Q: How does a small protein hold a surface of greasy helical side chains bordered by charges and exposed backbone?

A: That is the problem posed by this site on an NADPH-dependent FMN reductase-like domain-containing protein from Mycobacteriaceae. All structures and binding effects here are computed, not measured.

Q: The target is MKVAIVCGNPKAGSRTLAAARALSSRLADDADITVIELSDFAAELFDWTSERVAAAKRQVLASDVAVVASPTFKASYTGMLKAFLDHFEAGELRGIFAVPFMTIGSDKHYLAAETQLRPVLVELGATVATESCCISMAQLADLDEVVYGWLERNSHGVRIFAVMTTVEKH

The starting minibinder, our first incumbent, is SSSYRRALEASAPLTGEELHEAFNIAMQMGKRRHAKFFLDQLRERHRTGSSRAPGDDVAGHLRDAQATFDAAEAADQ

Modelled complex:
């Protein structure tokens, strides 16, 4: 299973990325993870000719599952993540599963990933077969338990990821 | 092949409802061969009377999935 993590955190190596990686490594025993740190090329996100942005898009398009991760800024995902997502045409993510993933500072934003991020990923043509993943800063202290709980609630959708990537073309 | 056997093993725990959802996802993604695989698993479950959960309407799932598949095949002609 090829998993792309798209991390929209303004700083590389974030706690948001660490949480997204913890989830992604448990989606399958054979998970092959590619990390796309948008902060590494943030200055190029408004350059529609950028090769770094084009290469990042190709990594997403080559994945089976895209874990699209952001901290919560102003009750939503980051403007930097949106700037990257704007490089995709509507429907361009067809054939890719997406997991909308957000870290939150307050429980009042527990719906931010579902109401703000998921609609954009669906517009781009991604299939969302699980709940959005929402992890509070307090929950990061028990990250393994929190990730296990999400995988358990979403075992159905995660099993669909596994089956869809193992069915051979004939 | 080993890929087909792995797909059977991975799909074996799925309910009829879950197989139907996987079928619908495969159809939405344009993966017609994957959709046929899930349809065949629904058909086998219906044939054997196998159910993974109480109240799982395997016959209903098979009927609806088969109708969707046949309509898509007809449209491609």
């Amino acid at each position: 299973m090829k998993v792309a993590i798209v991390c929209g955190n303004p700083k590389a190596g974030s706690r948001t990325l660490a949480a997204a990686r913890a989830l992604s490594s448990r989606l399958a025993d054979d998970a092959d993870i590619t990390v796309i740190e948008l902060s590494d090329f943030a200055a190029e996100l408004f350059d529609w000719t950028s090769e770094r942005v084009a290469a990042a898009k190709r990594q997403v398009l080559a994945s089976d599952v895209a874990v699209v991760a952001s901290p919560t800024f102003k009750a939503s995902y980051t403007g930097m993540l949106k700037a990257f997502l704007d490089h995709f045409e509507a429907g361009e993510l067809r054939g890719i599963f997406a997991v909308p993933f957000m870290t939150i500072g307050s429980d009042k934003h527990y719906l931010a990933a579902e109401t703000q991020l998921r609609p954009v990923l669906v517009e781009l043509g991604a299939t969302v077969a699980t709940e959005s993943c929402c992890i509070s800063m307090a929950q990061l202290a028990d990250l393994d338990e929190v990730v296990y709980g999400w995988l358990e609630r979403n075992s159905h959708g995660v099993r669909i990821f596994a089956v869809m990537t193992t069915v051979e073309k004939h | 092949s080993s890929s087909y056997r792995r797909a059977l093993e991975a799909s074996a725990p799925l309910t009829g409802e879950e197989l139907h959802e996987a079928f619908n996802i495969a159809m939405q993604m344009g993966k017609r061969r994957h959709a046929k695989f899930f349809l065949d698993q629904l058909r086998e479950r219906h044939r054997t009377g196998s159910s993974r959960a109480p109240g799982d309407d395997v016959a209903g799932h098979l009927r609806d999935a088969q109708a969707t598949f046949d309509a898509a095949e007809a449209a491609d002609q």

Would a mutant with methionine in place of Glu18 and glutamate in place of Ala22 bind better or worse?

A: Worse, as predicted, with no reliable pose. In the binder's second helix, Glu18 hydrogen-bonds to target His156, and Ala22 grazes target Ile160 and Met164. Losing that bond or burying a charge could be responsible.

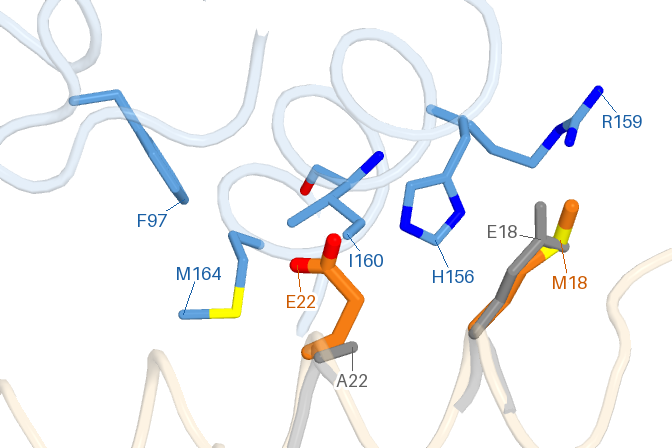
Glu22 and Met18, overlaid on the incumbent's pose near target His156, Ile160 and Met164, with old side chains gray, new ones orange and target residues blue. Throughout, dashed lines are the polar contacts of just the one model drawn; a bond that most other predictions lack is treated as absent in the text.

Q: Is the effect on affinity of glutamine in place of Ser3 and threonine in place of Met29 positive, negative or null?

A: Negative in the prediction, and the placement is uncertain. Ser3, in the first helix, hydrogen-bonds to target Glu168. Met29, in the second, lies across target Gly95, Ile96 and Phe97, which threonine may be too short to cover.

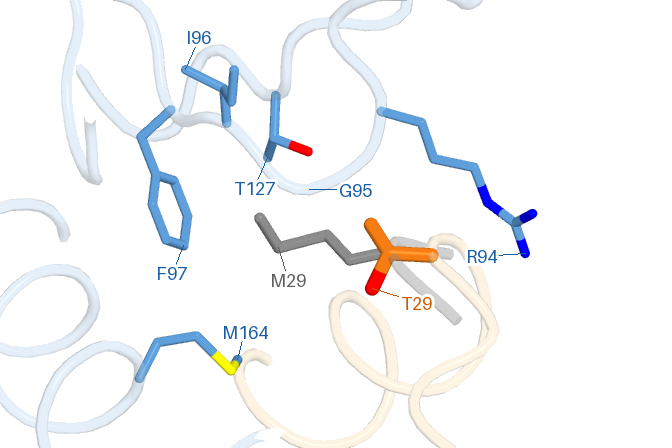
Threonine in place of Met29, beside target Gly95, Ile96 and Phe97.

Q: Do phenylalanine in place of Lys31 and methionine in place of Phe37 weaken or strengthen the grip?

A: They are expected to weaken it, leaving no dependable pose. The loop residue Lys31 only brushes target Gly95 and Met164, while Phe37, in the third helix, rests against target Val167. Losing that flat ring may matter, but the mutations cannot be separated.

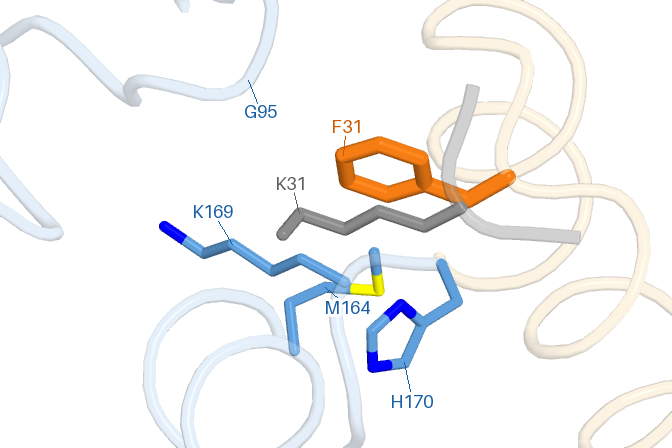
Phenylalanine in place of Lys31, near target Gly95 and Met164.

Q: Is binding better or worse with tyrosine in place of Pro13 and serine in place of Met29?

A: Predicted worse, with the pose unresolved. Pro13, in a loop, hardly meets target Arg159. Shortening Met29 again accompanies a loss, suggesting that the patch around target Phe97 needs a long nonpolar chain.

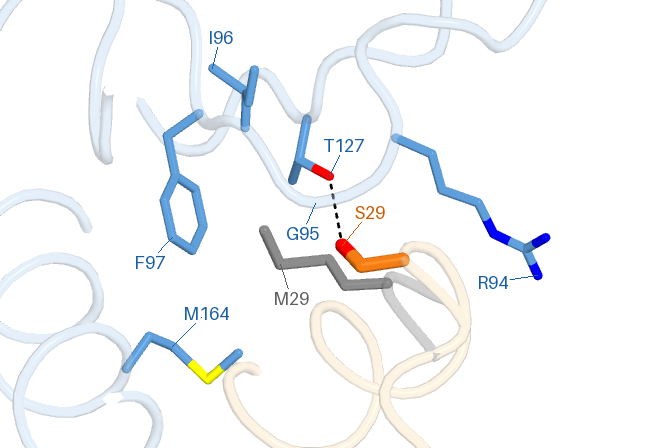
Serine in place of Met29, beside target Gly95, Ile96 and Phe97.

Q: What is the effect of leucine in place of Glu21 and valine in place of Lys31?

A: The computed effect is negative, without a trustworthy pose. Glu21, in the second helix, touches target Ile160 and hydrogen-bonds to His156. Leucine cannot make that bond, though branched valine might also disturb the loop.

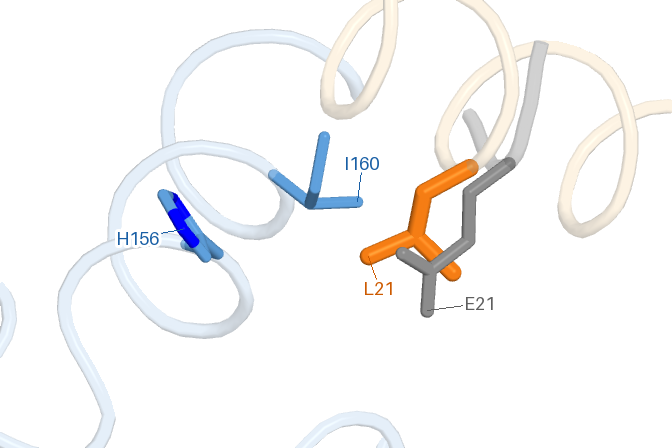
Leucine in place of Glu21, near target His156 and Ile160.

Q: Do isoleucine in place of Ala26 and glutamate in place of Lys31 loosen or tighten the hold?

A: The prediction is a looser hold and an unsettled pose. Ala26, in the second helix, sits against target Met164, where isoleucine may not fit. Alternatively, Lys31 may matter more than its light contact suggests, since every mutant replacing it so far fares worse.

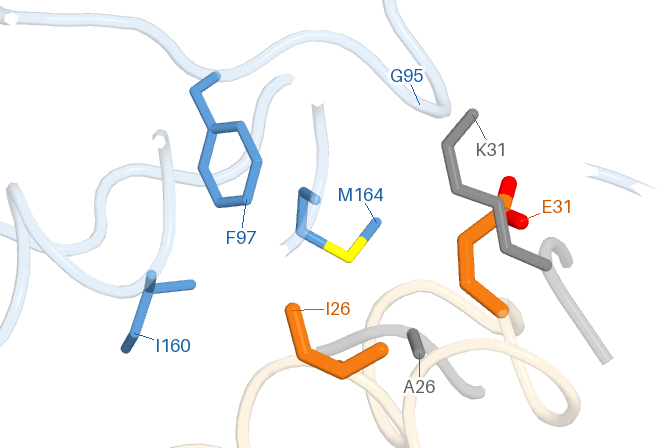
Isoleucine at 26 and glutamate at 31, near target Gly95 and Met164.

Q: Would histidine in place of Ser3 and proline in place of His34 bind better or worse?

A: Far better, by prediction, and this mutant becomes the incumbent. His3 trades serine's hydrogen bond to target Glu168 for contact with His170. Pro34 gives up histidine's bonds to the backbone of target Met164 and Val167 but still nestles against both. Proline suits a helix's first turn and may stiffen the third helix there, though neither mutation is tested alone.

Elsewhere, binder Leu14, Ala22 and Phe37 gain contact with target His156, Ile160 and Val163, respectively, while Glu21 releases His156 and Ala7 eases away from Val167.

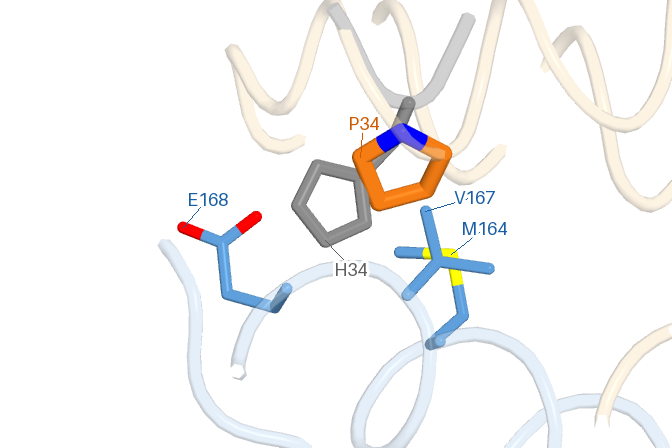
Proline in place of His34, beside target Met164, Val167 and Glu168.

Q: Are phenylalanine in place of Ala7 and histidine in place of Ile25 positive, negative or null for affinity?

A: Strongly negative in the model, with no credible pose. Ala7, in the first helix, skims target Val163, Thr166 and Val167, perhaps leaving no room for a ring. Ile25, in the second, leans on target Phe97, a greasy neighbour that may suit polar histidine poorly.

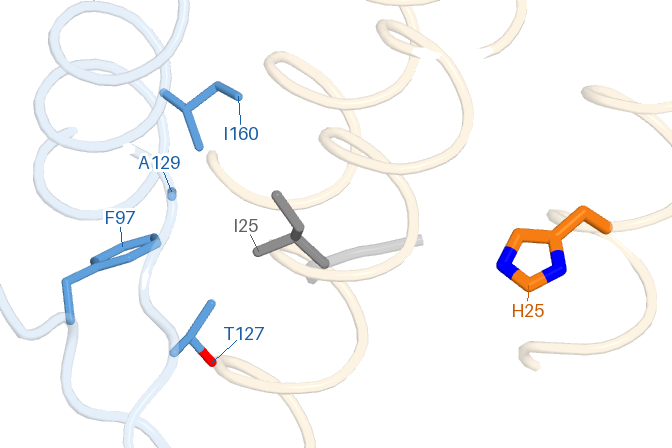
Histidine in place of Ile25, overlaid on the incumbent's pose near target Phe97 and Ile160.

Q: Does phenylalanine in place of both Ala7 and Arg33 weaken or strengthen the grip?

A: It is predicted to weaken it greatly, leaving the placement in doubt. Arg33, in the third helix, hydrogen-bonds to the backbone of target His170, which a phenyl ring cannot do. Still, Phe7 is shared with the previous mutant, making crowding there a plausible cause.

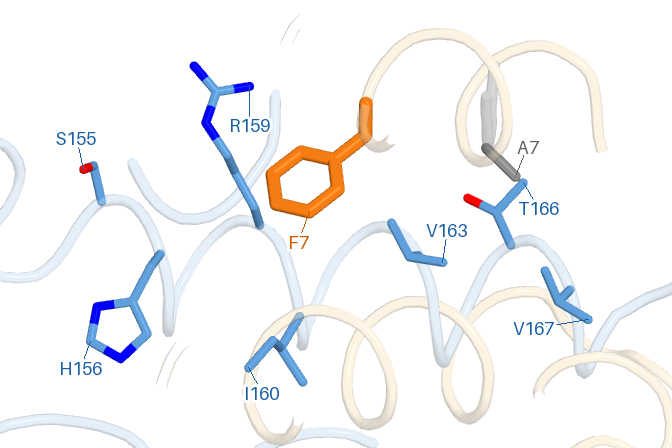
Phenylalanine in place of Ala7, overlaid on the incumbent's pose near target Val163, Thr166 and Val167.

Q: Is binding better or worse with tyrosine in place of Arg6 and isoleucine in place of Arg33?

A: Neither; it is predicted to be about the same, so the incumbent stays. In the first helix, Tyr6 settles against target Thr166, which arginine only brushes. Ile33 loses the bond to target His170 and just grazes Val167. That bond seems dispensable, unless Tyr6 compensates.

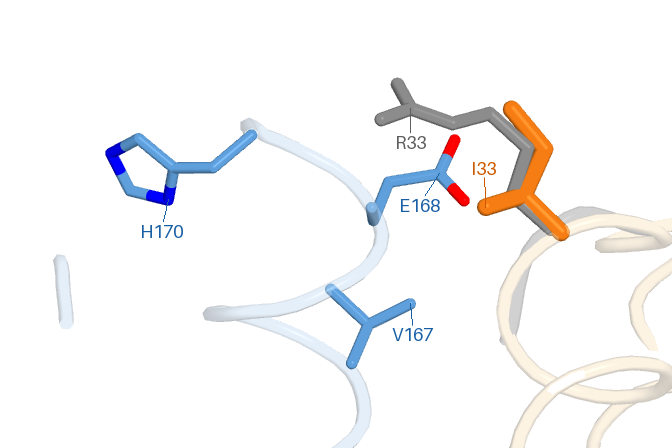
Isoleucine in place of Arg33, near target Val167 and His170.

Q: What effect do aspartate in place of Glu18 and glycine in place of Arg33 have?

A: A negative one on predicted affinity. Asp18 keeps glutamate's contact with target His156, Gly33 loses the His170 bond, and binder Lys31 gains a salt bridge to target Glu168. The contacts do not explain the loss well; both new residues favor helices less, which may contribute.

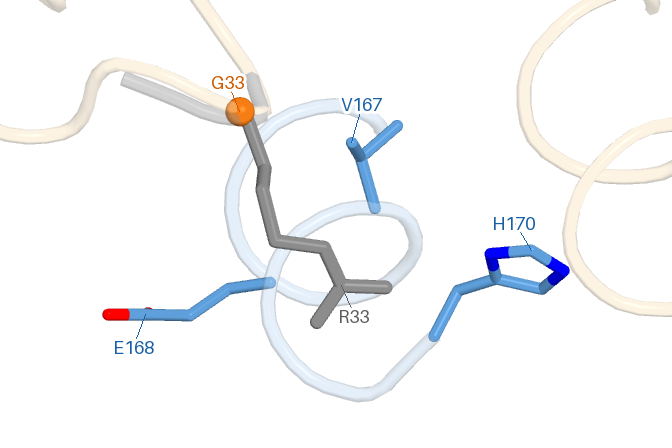
Glycine in place of Arg33, near target Val167 and His170.

Q: Do serine in place of Leu14 and tyrosine in place of Arg33 weaken or strengthen the grip?

A: Neither; the modelled grip is essentially unchanged, and neither mutation is kept. Loop residue 14 gives up its packing against target His156 and Arg159, and Pro13 also leaves Arg159. Tyr33 swaps the His170 bond for contact with target Val167, which Pro34 releases. Binder Glu21 bonds to His156 again and Lys31 pairs with Glu168, so gains may offset losses.

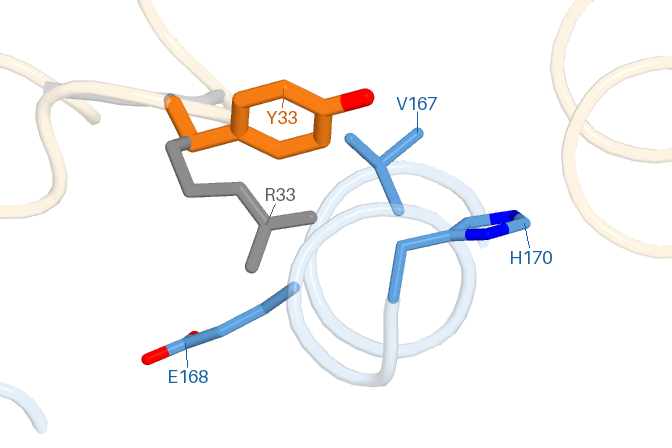
Tyrosine in place of Arg33, near target Val167 and His170.

Q: Would tyrosine in place of Lys31 and leucine in place of Phe37 bind better or worse?

A: Far worse, the prediction says. In the incumbent, Lys31 hydrogen-bonds to the backbone of target Gly95 and touches Met164. Tyr31 does both and reaches Glu168, but has no charge to pair with it. Leu37 keeps target Val163 but loses Val167, which Arg33 picks up. The missing charge or the smaller hydrophobic face could be the cost.

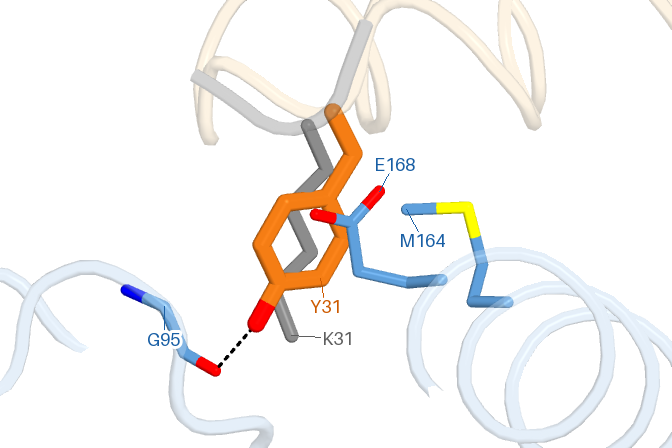
Tyrosine in place of Lys31, beside target Gly95, Met164 and Glu168.

Q: Is the effect of histidine in place of Ala7 and tyrosine in place of Leu14 positive, negative or null?

A: Sharply negative as computed, with no convincing pose. Tyrosine may fit poorly where Leu14 meets target His156 and Arg159. But another ring at position 7 again accompanies a large loss, suggesting little room beside target Val167.

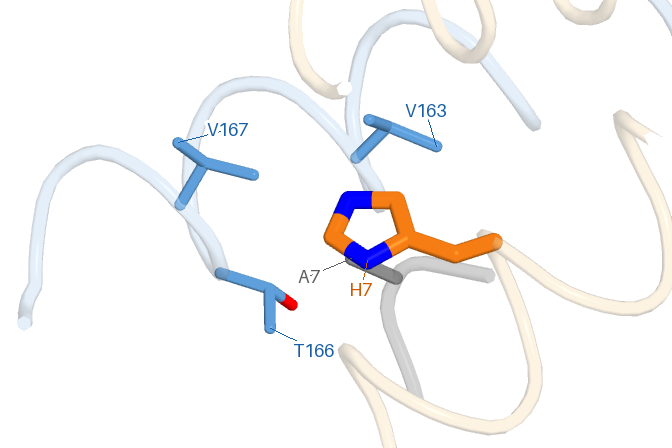
Histidine in place of Ala7, overlaid on the incumbent's pose near target Val163, Thr166 and Val167.

Q: Do aspartate in place of Pro13 and leucine in place of Ala22 weaken or strengthen the grip?

A: They are predicted to strengthen it greatly, and both are kept. Ala22 touches target Ile160, whereas Leu22 spans Ile160 and Val163, plausibly filling a hydrophobic gap. Asp13 has less contact with target Arg159 than proline does, although their opposite charges might help. The credit cannot be divided.

Binder Tyr4, Ala7 and Ala10 also gain contact with target His170, Val167 and Thr166, respectively, while Leu14 leaves His156, Pro34 leaves Met164 and Phe37 leaves Val163.

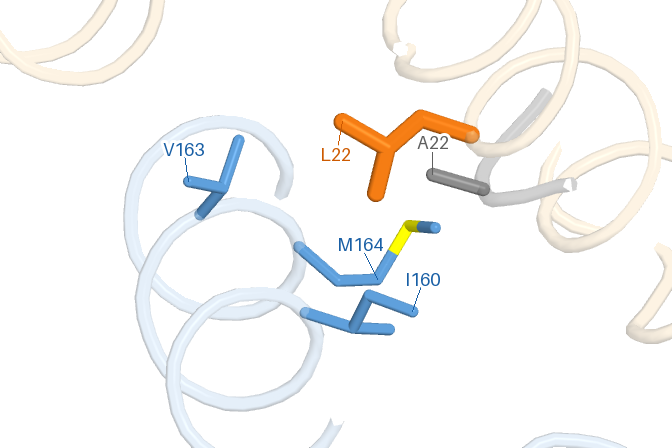
Leucine in place of Ala22, beside target Ile160, Val163 and Met164.

Q: Which design is best overall?

A: That last mutant, carrying His3, Asp13, Leu22 and Pro34, has a confidently modelled interface and is predicted to bind far better than the start. Its sequence is SSHYRRALEASADLTGEELHELFNIAMQMGKRRPAKFFLDQLRERHRTGSSRAPGDDVAGHLRDAQATFDAAEAADQ

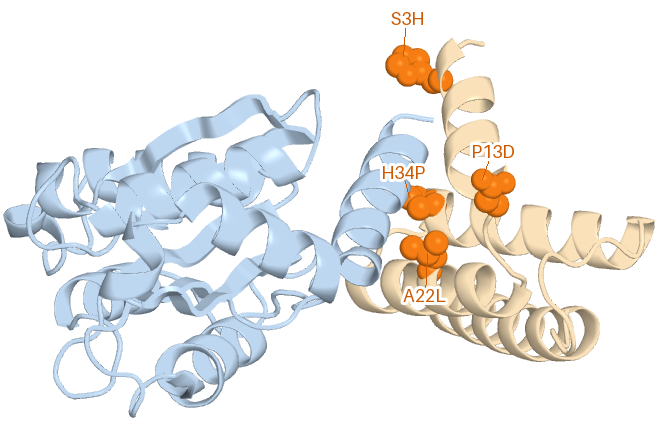
The final complex, with the target pale blue, the binder pale orange and side chains that differ from the start as orange spheres.

Q: What does this target want from a binder?

A: The predictions favor nonpolar cover for target Phe97, Ile160, Val163, Met164 and Val167. The binder supplies it with aliphatic Leu22 and Ile25, long Met29, aromatic Phe37 and Phe38, and small alanines at 7 and 26. Proline at 34 and histidine at 3 suit the end of the target helix and His170 beyond it.

At the rim, they favor polar partners: binder Glu21 for target His156, Gln28 for a backbone bond with Arg94, and Lys31 for the Gly95 backbone and Glu168. Position 33 appears more forgiving, accepting isoleucine or tyrosine.

Since the mutations come in pairs, the warnings are inferences: avoid rings at 7, short polar residues at 29, charge or polarity at 22 and 25, and replacing Lys31 or Phe37.